Substitutions in a minibinder against a helix-turn-helix domain protein

Target, a helix-turn-helix domain family protein from Pseudomonadota: MERLVYDNVFESLVDDKDEAADLSFRASLISALVDLFEDRGWKQADVAEALGIPQPRVSELMRGKVHLFSADRLIGYLARLGVRFKPSFEHHRIVCDVEMTEAA

Starting binder, 93 residues: SLLEKARQLERQKKAILSLAEYQRKEFVENNSIEELEQRFENLARSLGFSVEDLRRKFAELGAPETRAQAFDGLAEALEQAFDDKIAEYRRLA

Predicted complex (target, then binder):
Amino acid sequence: MERLVYDNVFESLVDDKDEAADLSFRASLISALVDLFEDRGWKQADVAEALGIPQPRVSELMRGKVHLFSADRLIGYLARLGVRFKPSFEHHRIVCDVEMTEAA
Amino acid sequence: SLLEKARQLERQKKAILSLAEYQRKEFVENNSIEELEQRFENLARSLGFSVEDLRRKFAELGAPETRAQAFDGLAEALEQAFDDKIAEYRRLA
Repeated sequence: MERLVYDNVFESLVDDKDEAADLSFRASLISALVDLFEDRGWKQADVAEALGIPQPRVSELMRGKVHLFSADRLIGYLARLGVRFKPSFEHHRIVCDVEMTEAA
Repeated sequence: SLLEKARQLERQKKAILSLAEYQRKEFVENNSIEELEQRFENLARSLGFSVEDLRRKFAELGAPETRAQAFDGLAEALEQAFDDKIAEYRRLA
């Protein structure tokens, strides 16, 4: 029986490292969205209104169904909530600034 | 903080178990029981869980007769391992 330890745990569920990296990123984005919803005291109906998506879709998001949401869709949800990512290259490193605007 | 670790682990639990369930049919069709056991043991090891504890939790569910039973038992054992660790973080907080 072969013993393996993965840096990205999704690698134990999918064979493709690029797919595992994508799933890991999606999980992080969903986690951030759920934290934001909780910080704002939002119920699922509030989330549905804020994102413009049906409540069943919100339920899937809150349940962490990483396979149902692409990274670009999740980035779009964050953008609708005033959160933007600014990747850049500074001092020989890739960095990513996060900007938040006040809700309208 | 240990409470934040518990919250993060709960979210990881949801993502991993949901993905595993989504892939269930493919896993059951393409893996022997021994290969399913190896996949879940590797997952547990990568999560920092005890492989021996996973095996014990799986064994307590009874010997599987089919690949589907093996998958479901392994997923349940993994869920229990998540729940044990989450409870540990909350107790120590």

The site on the target has a hydrophobic patch formed by Val9, Phe10, Leu13, Val14 and Leu23, with Ser12 and Asp15 beside it. It also includes a helical face bearing Ser31, Asp35 and Glu38, and the stretch from Met62 to His67. The binder meets this surface with its first two helices. All structures and effects on binding described here come from computation, not experiment.

Each mutant is built on the template, meaning the best design so far, and compared with it. Substitutions always refer to the binder.

1. S18H/A20V likely gives a poorer predicted interface than the starting template. In helix 1, His18 rests against target Lys65 as the serine does, while Val20 turns a marginal contact with target Leu13 into real packing. Elsewhere, binder Ile16 reaches Leu13 too, but binder Arg7 loses its salt bridge to target Asp35 and binder Leu43 leaves target Val9. These losses may outweigh the added packing, though neither substitution can be singled out. The template stays.

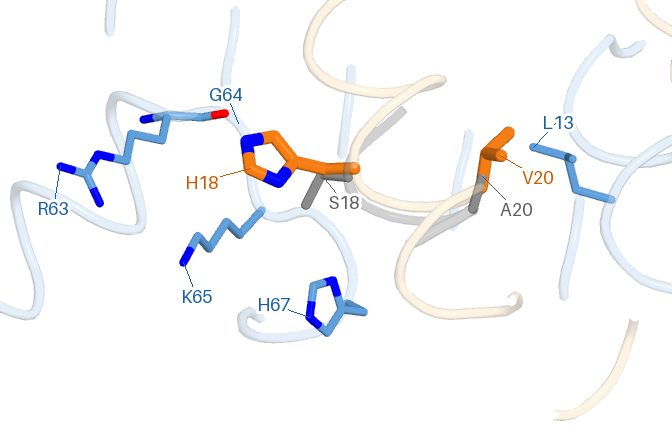
S18H/A20V near target Leu13 and Lys65, with old side chains in gray, new ones in orange and target residues in blue. Each close-up shows one of several predicted models, with close polar atoms joined by dashes; the description keeps to bonds found in a majority of the models.

2. Modelling E10R suggests essentially unchanged binding. Neither glutamate nor arginine at this helix 1 position holds a steady contact with the target, so the charge reversal appears to have no partner in this setting. Binder Leu43 loses its packing with target Val9 at no evident cost. The substitution is not kept.

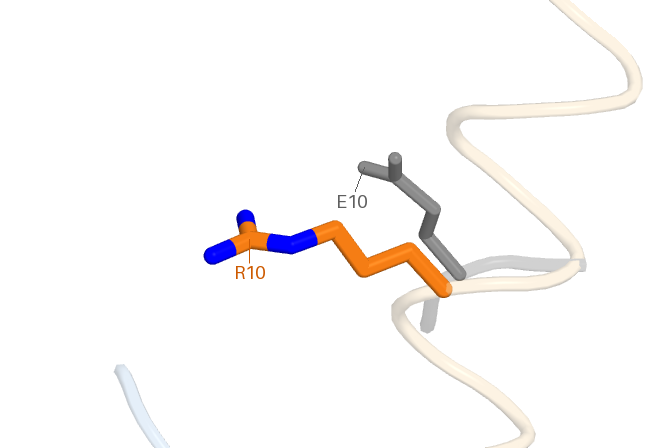
E10R, with no target residue near enough to be drawn.

3. Carrying R11N/F27L, the binder is expected to attach more firmly. In helix 1, Arg11 forms salt bridges with target Asp35 and Glu38 and lies against Val34. Asn11 gives these up, but keeps the hydrogen bond and packing with target Ser31 and hydrogen-bonds to Asp35. Leu27 largely loses the phenylalanine's contact with target Leu13. Meanwhile, binder Lys14 gains a hydrogen bond to the target Met62 backbone, and binder Leu19 reaches target Leu23. Shorter side chains may let the helix settle better, but their separate effects are unknown. This mutant becomes the template.

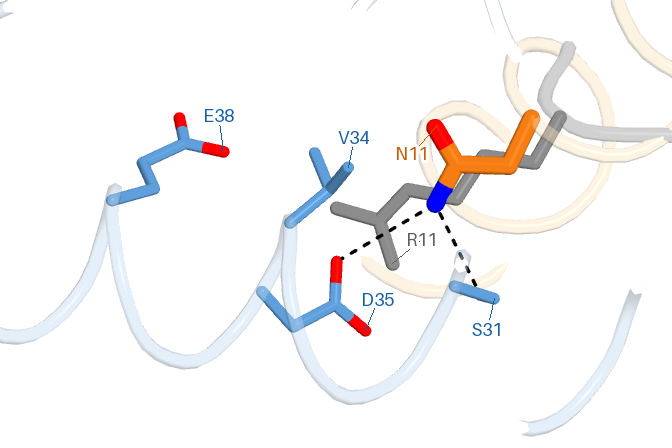
R11N with target Ser31, Val34, Asp35 and Glu38.

4. I16Y, set against the template, computes as worse. In helix 1, Ile16 sits against target Val9 and Phe10. Tyrosine keeps both, adds target Leu13 and hydrogen-bonds to Ser12, while binder Leu43 loses its own contact with Leu13. The ring may be crowding the space where the two binder helices meet the patch, a cost that extra contacts need not repay. Ile16 stays.

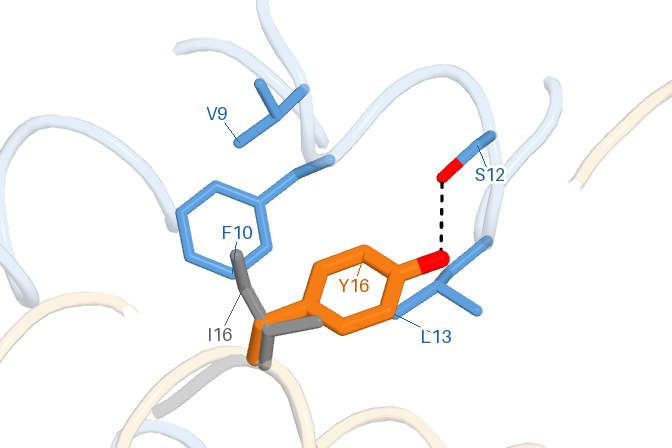
I16Y with target Val9, Phe10, Ser12 and Leu13.

5. L19Y is predicted to be about neutral for binding. Leu19, in helix 1, contacts target Phe10, Leu13 and Leu23. Tyrosine extends this to target Val14, Val66 and His67 and hydrogen-bonds to Glu19. However, binder Ser18 and Gln23 lose their packing with target Lys65 and Val14, respectively. Those losses, or the cost of partly burying a hydroxyl, may cancel the wider coverage. The template is unchanged.

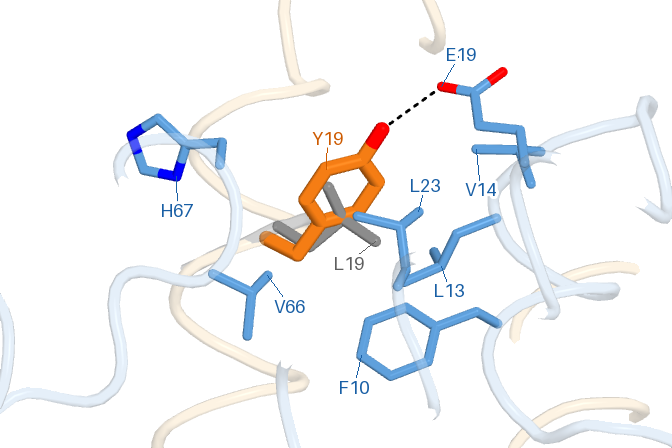
L19Y among target Phe10, Leu13, Val14, Glu19, Leu23, Val66 and His67.

6. With I16F/K85Y present, the binder's modelled hold loosens. Phe16 contacts target Leu13 in place of Val9 and Phe10. A few contacts form elsewhere, but binder Leu43 again leaves Leu13, and binder Asn11 loses its hydrogen bond to target Asp35. Position 85, in helix 4, has no steady target contact with either side chain. The resemblance to I16Y makes the ring at 16 a plausible cause, although this pair does not isolate it. Both are dropped.

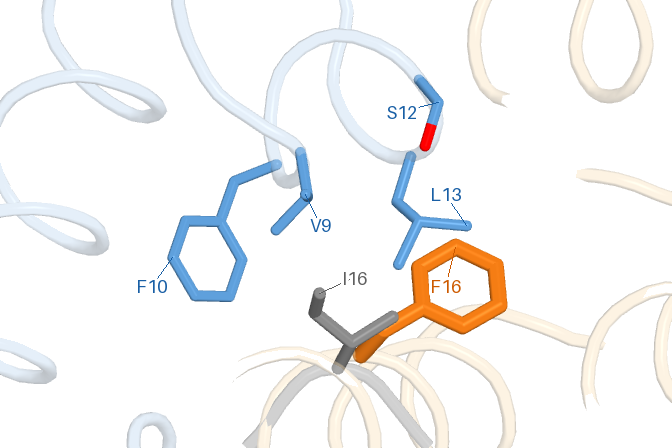
I16F with target Val9, Phe10, Ser12 and Leu13.

7. For R39L, the predicted interface is likely worse than the template's. From helix 2, Arg39 makes a salt bridge with target Asp15 and a hydrogen bond to the Ser12 backbone. A leucine side chain can make neither and only grazes the target. Binder Gln38 and Asn42 find new contacts near the target's N terminus, apparently too little to replace that polar anchor. Arg39 is retained.

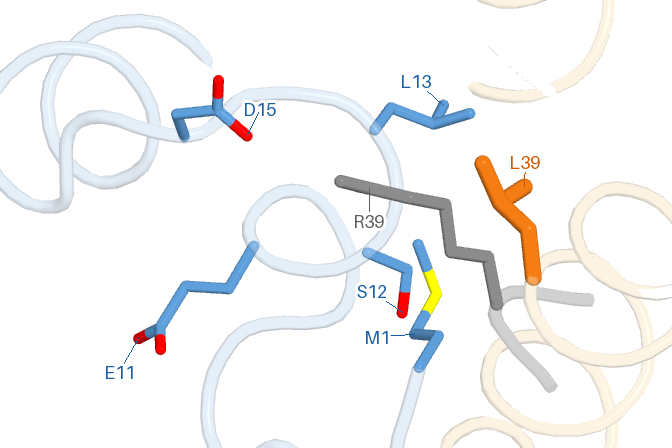
R39L with target Met1, Ser12, Leu13 and Asp15.

8. The calculation for L43A suggests better binding. Leu43, in helix 2, presses against target Val9, Ser12 and Leu13, whereas alanine only brushes Val9 and Ser12. Nothing is gained elsewhere, so the contacts do not explain the result. One possibility is that leucine is too bulky for an easy fit here. Ala43 enters the template.

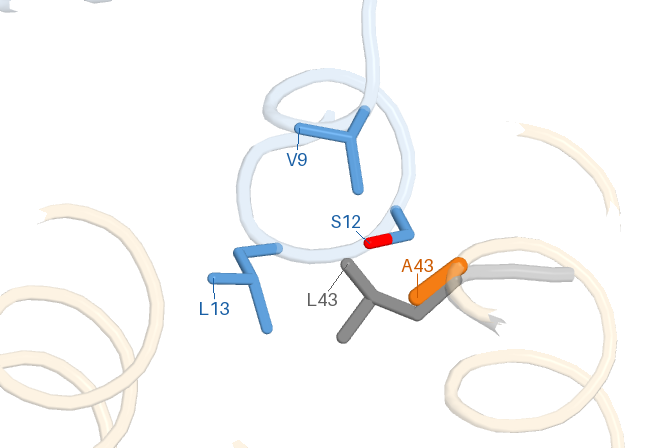
L43A with target Val9, Ser12 and Leu13.

9. Carrying K14E, the binder is predicted to attach less firmly. Lys14, in helix 1, lies along target Arg63. Glutamate might seem a natural partner for that arginine, yet it hardly reaches Arg63 or Gly64. Binder Arg7 trades packing against target Asp35 for a salt bridge with Glu38, and binder Asn11 loses its bond to Asp35. Lysine's long chain may matter more here than complementary charge. Lys14 stays.

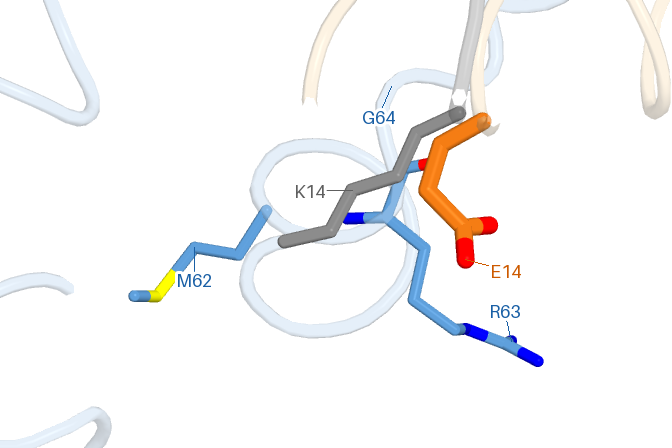
K14E with target Met62, Arg63 and Gly64.

10. L19F versus the template computes as better. Phenylalanine keeps the leucine's contacts with target Phe10, Leu13, Leu23 and Val66 and adds Val14 and His67, while binder Gln23 gives up its packing with Val14. The ring covers the same residues as tyrosine in mutant 5. This suggests that the pocket prefers an aromatic group without a hydroxyl, although the two templates also differ at position 43. Phe19 is carried forward.

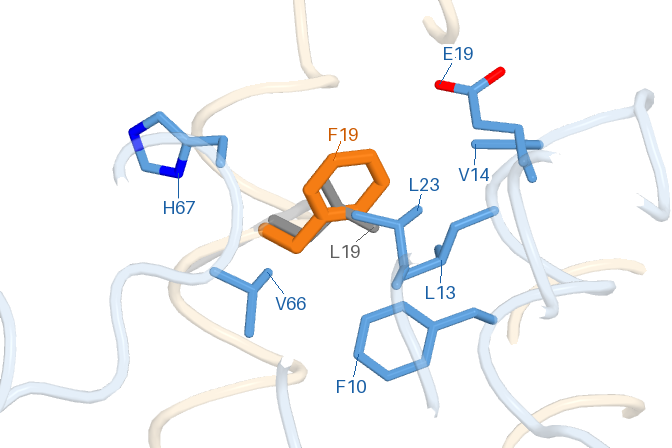
L19F among target Phe10, Leu13, Val14, Leu23, Val66 and His67.

11. Applied to this template, E10R/I16V is predicted to benefit binding. Arg10 now forms a salt bridge with target Glu38. Val16 keeps target Val9 but releases Phe10. Binder Lys14 gains a hydrogen bond to the target Met62 backbone, and binder Ser46 loses one to the Val9 backbone. E10R alone is about neutral in mutant 2, perhaps because binder Arg7 and Arg11 already engage Glu38 there. The gain here could come from the new bridge, the smaller residue at 16, or both. The pair joins the template.

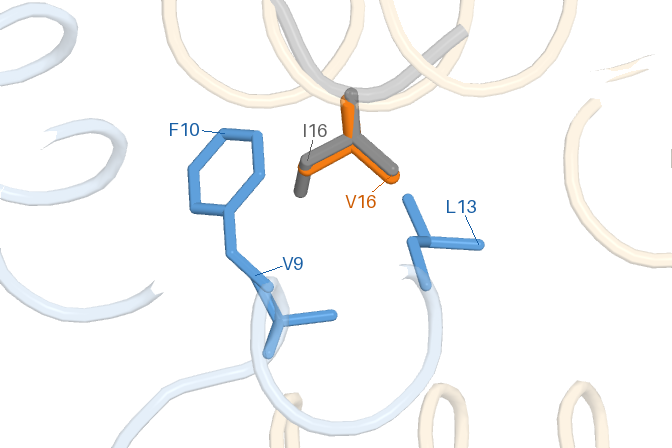
I16V with target Val9, Phe10 and Leu13.

12. With A43I/R45H in helix 2, the binder's hold is expected to weaken. Ile43 restores packing against target Ser12 and Leu13, but binder Ser46 loses its contact with target Val9. Neither arginine nor histidine at 45 engages the target steadily in this background. The result fits the idea from L43A that bulk at 43 is unwelcome, though R45H may contribute. Neither is kept.

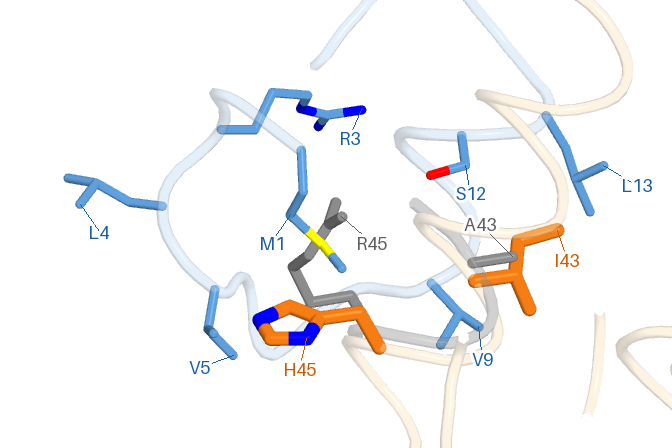
A43I/R45H with target Arg3, Leu4, Val5, Val9, Ser12 and Leu13.

13. R7K/A15Q gives a predicted interface roughly equal to the template's. Both positions lie in helix 1. Lys7 still touches target Asp35 but lacks the arginine's salt bridge. Where alanine makes only glancing contact, Gln15 hydrogen-bonds to target Ser31 and the Ala27 backbone and fits against Ala27, Gly64 and Val66. Binder Asn11 and Lys14, however, lose their bonds to target Ser31 and Met62, respectively. Gains and losses seem to balance, and the template stands.

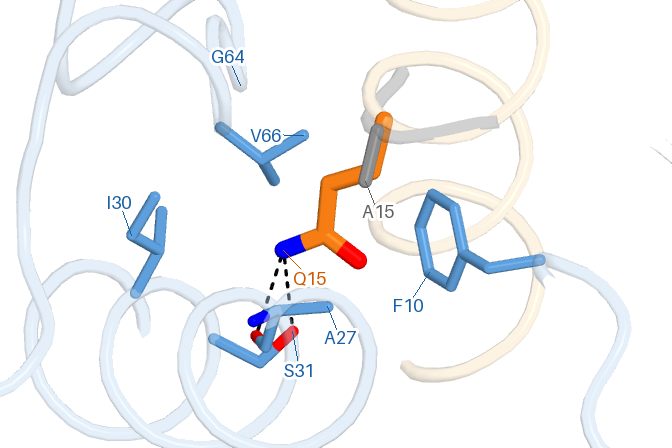
A15Q with target Ala27, Ser31, Gly64 and Val66.

14. Modelling R39I points to poorer binding. Isoleucine only skims target Ser12 and Leu13, and the arginine's links to Asp15 and the Ser12 backbone disappear. In helix 1, binder Ala20 loses its packing with target Leu13, and binder Gln23 loses its hydrogen bond to that residue's backbone. As with leucine, a hydrophobic side chain seems ill suited to this polar edge. The template keeps Arg39.

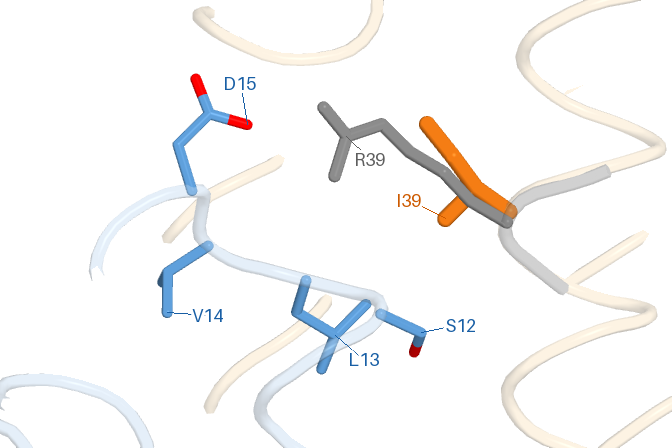
R39I with target Ser12, Leu13, Val14 and Asp15.

15. Carrying L2G/R39I, the binder is expected to attach less firmly. Position 2, at the start of helix 1, makes no lasting target contact as leucine or glycine. The contact losses at binder positions 39, 20 and 23 repeat those of mutant 14, so R39I is probably enough to explain the outcome. Any effect of glycine on the helix is unresolved. Both are discarded.

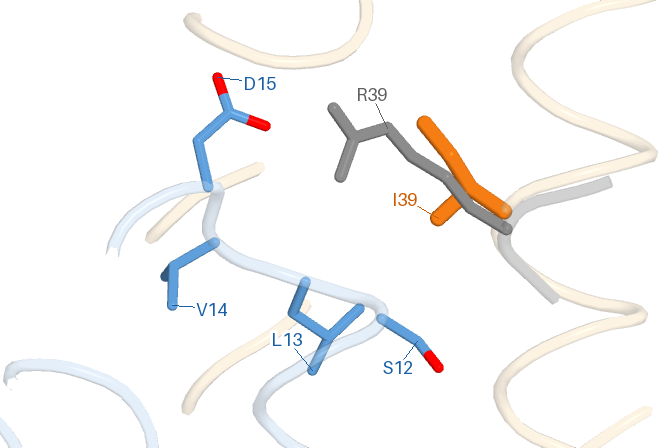
R39I in the double mutant, with target Ser12, Leu13, Val14 and Asp15.

16. K14A/R39H ranks below the template in the calculation. Ala14 loses the lysine's hydrogen bond to the target Met62 backbone and most of its contact with Arg63. His39 preserves the bond to the target Ser12 backbone but not the salt bridge with Asp15. Binder Ser18 gains packing with target Lys65. Two long, positive side chains are removed together, and either loss could be responsible. The template is unchanged.

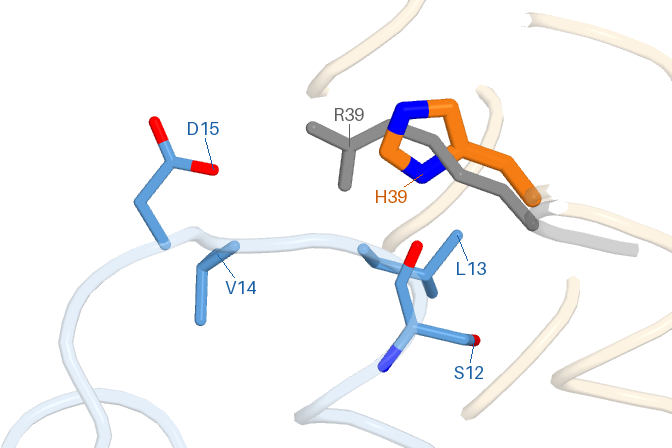
R39H with target Ser12, Leu13, Val14 and Asp15.

17. S18W/A43G is predicted to be detrimental to binding. Trp18 lies against target Lys65 and His67, giving up the serine's hydrogen bond to the Gly64 backbone. Gly43, like alanine, scarcely meets the target. Binder Lys14 loses its bond to target Met62, binder Val16 reaches target Phe10, and binder Ser46 swaps packing against target Val9 for a bond to its backbone. The lost hydrogen bonds or glycine's tendency to destabilize a helix could each account for the drop. Neither substitution is kept.

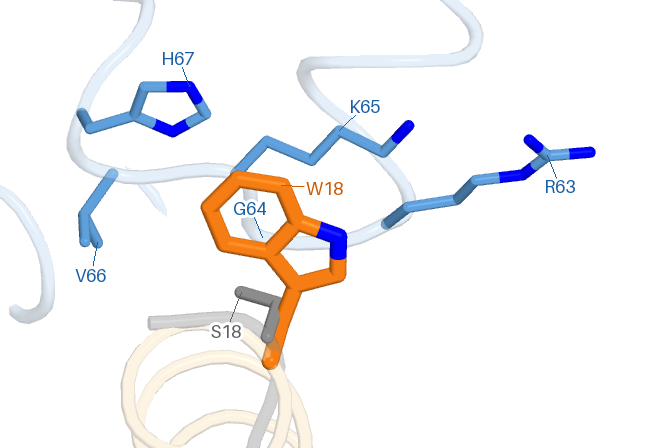
S18W with target Gly64, Lys65 and His67.

The best design overall is mutant 11, which carries E10R/R11N/I16V/L19F/F27L/L43A relative to the start. Its predicted binding is far better than that of the starting binder, and its interface is modelled with confidence.

Final binder: SLLEKARQLRNQKKAVLSFAEYQRKELVENNSIEELEQRFENAARSLGFSVEDLRRKFAELGAPETRAQAFDGLAEALEQAFDDKIAEYRRLA

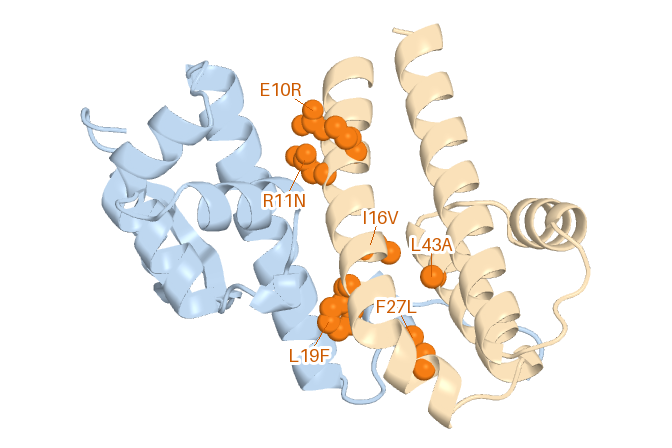
The whole final complex, with the target in pale blue, the binder in pale orange and side chains that differ from the start as orange spheres.

Against this target, the predictions favor one well-placed aromatic ring supported by modest side chains. Binder Phe19 spans target Phe10, Leu13, Val14, Leu23, Val66 and His67. Around it, binder Val16, Ser46 and Leu47 cover target Val9, binder Ala20 and Gln23 hold target Leu13, and binder Tyr22 meets target His67. Position 16 fares best with a small branched side chain, and position 43 with alanine.

At the polar edges, the predictions favor arginine at binder position 39, which reaches both target Asp15 and the Ser12 backbone, and lysine at 14, which meets target Met62 and Arg63. Binder Ser18 bonds to the target Gly64 backbone. Binder Arg7, Arg10 and Asn11 share the target face formed by Ser31, Asp35 and Glu38, although Arg10 and Asn11, like Val16 and Leu27, show a benefit only as members of pairs.

The predictions argue against aromatic rings at 16, aliphatic residues at 39 and glutamate at 14. They also disfavor bulk at 43 and, on the weaker evidence of double mutants, glycine at 43 and large rings at 18. Added contacts alone are a poor guide here: the favored binder fills the pocket at 19, stays compact nearby and keeps its polar anchors.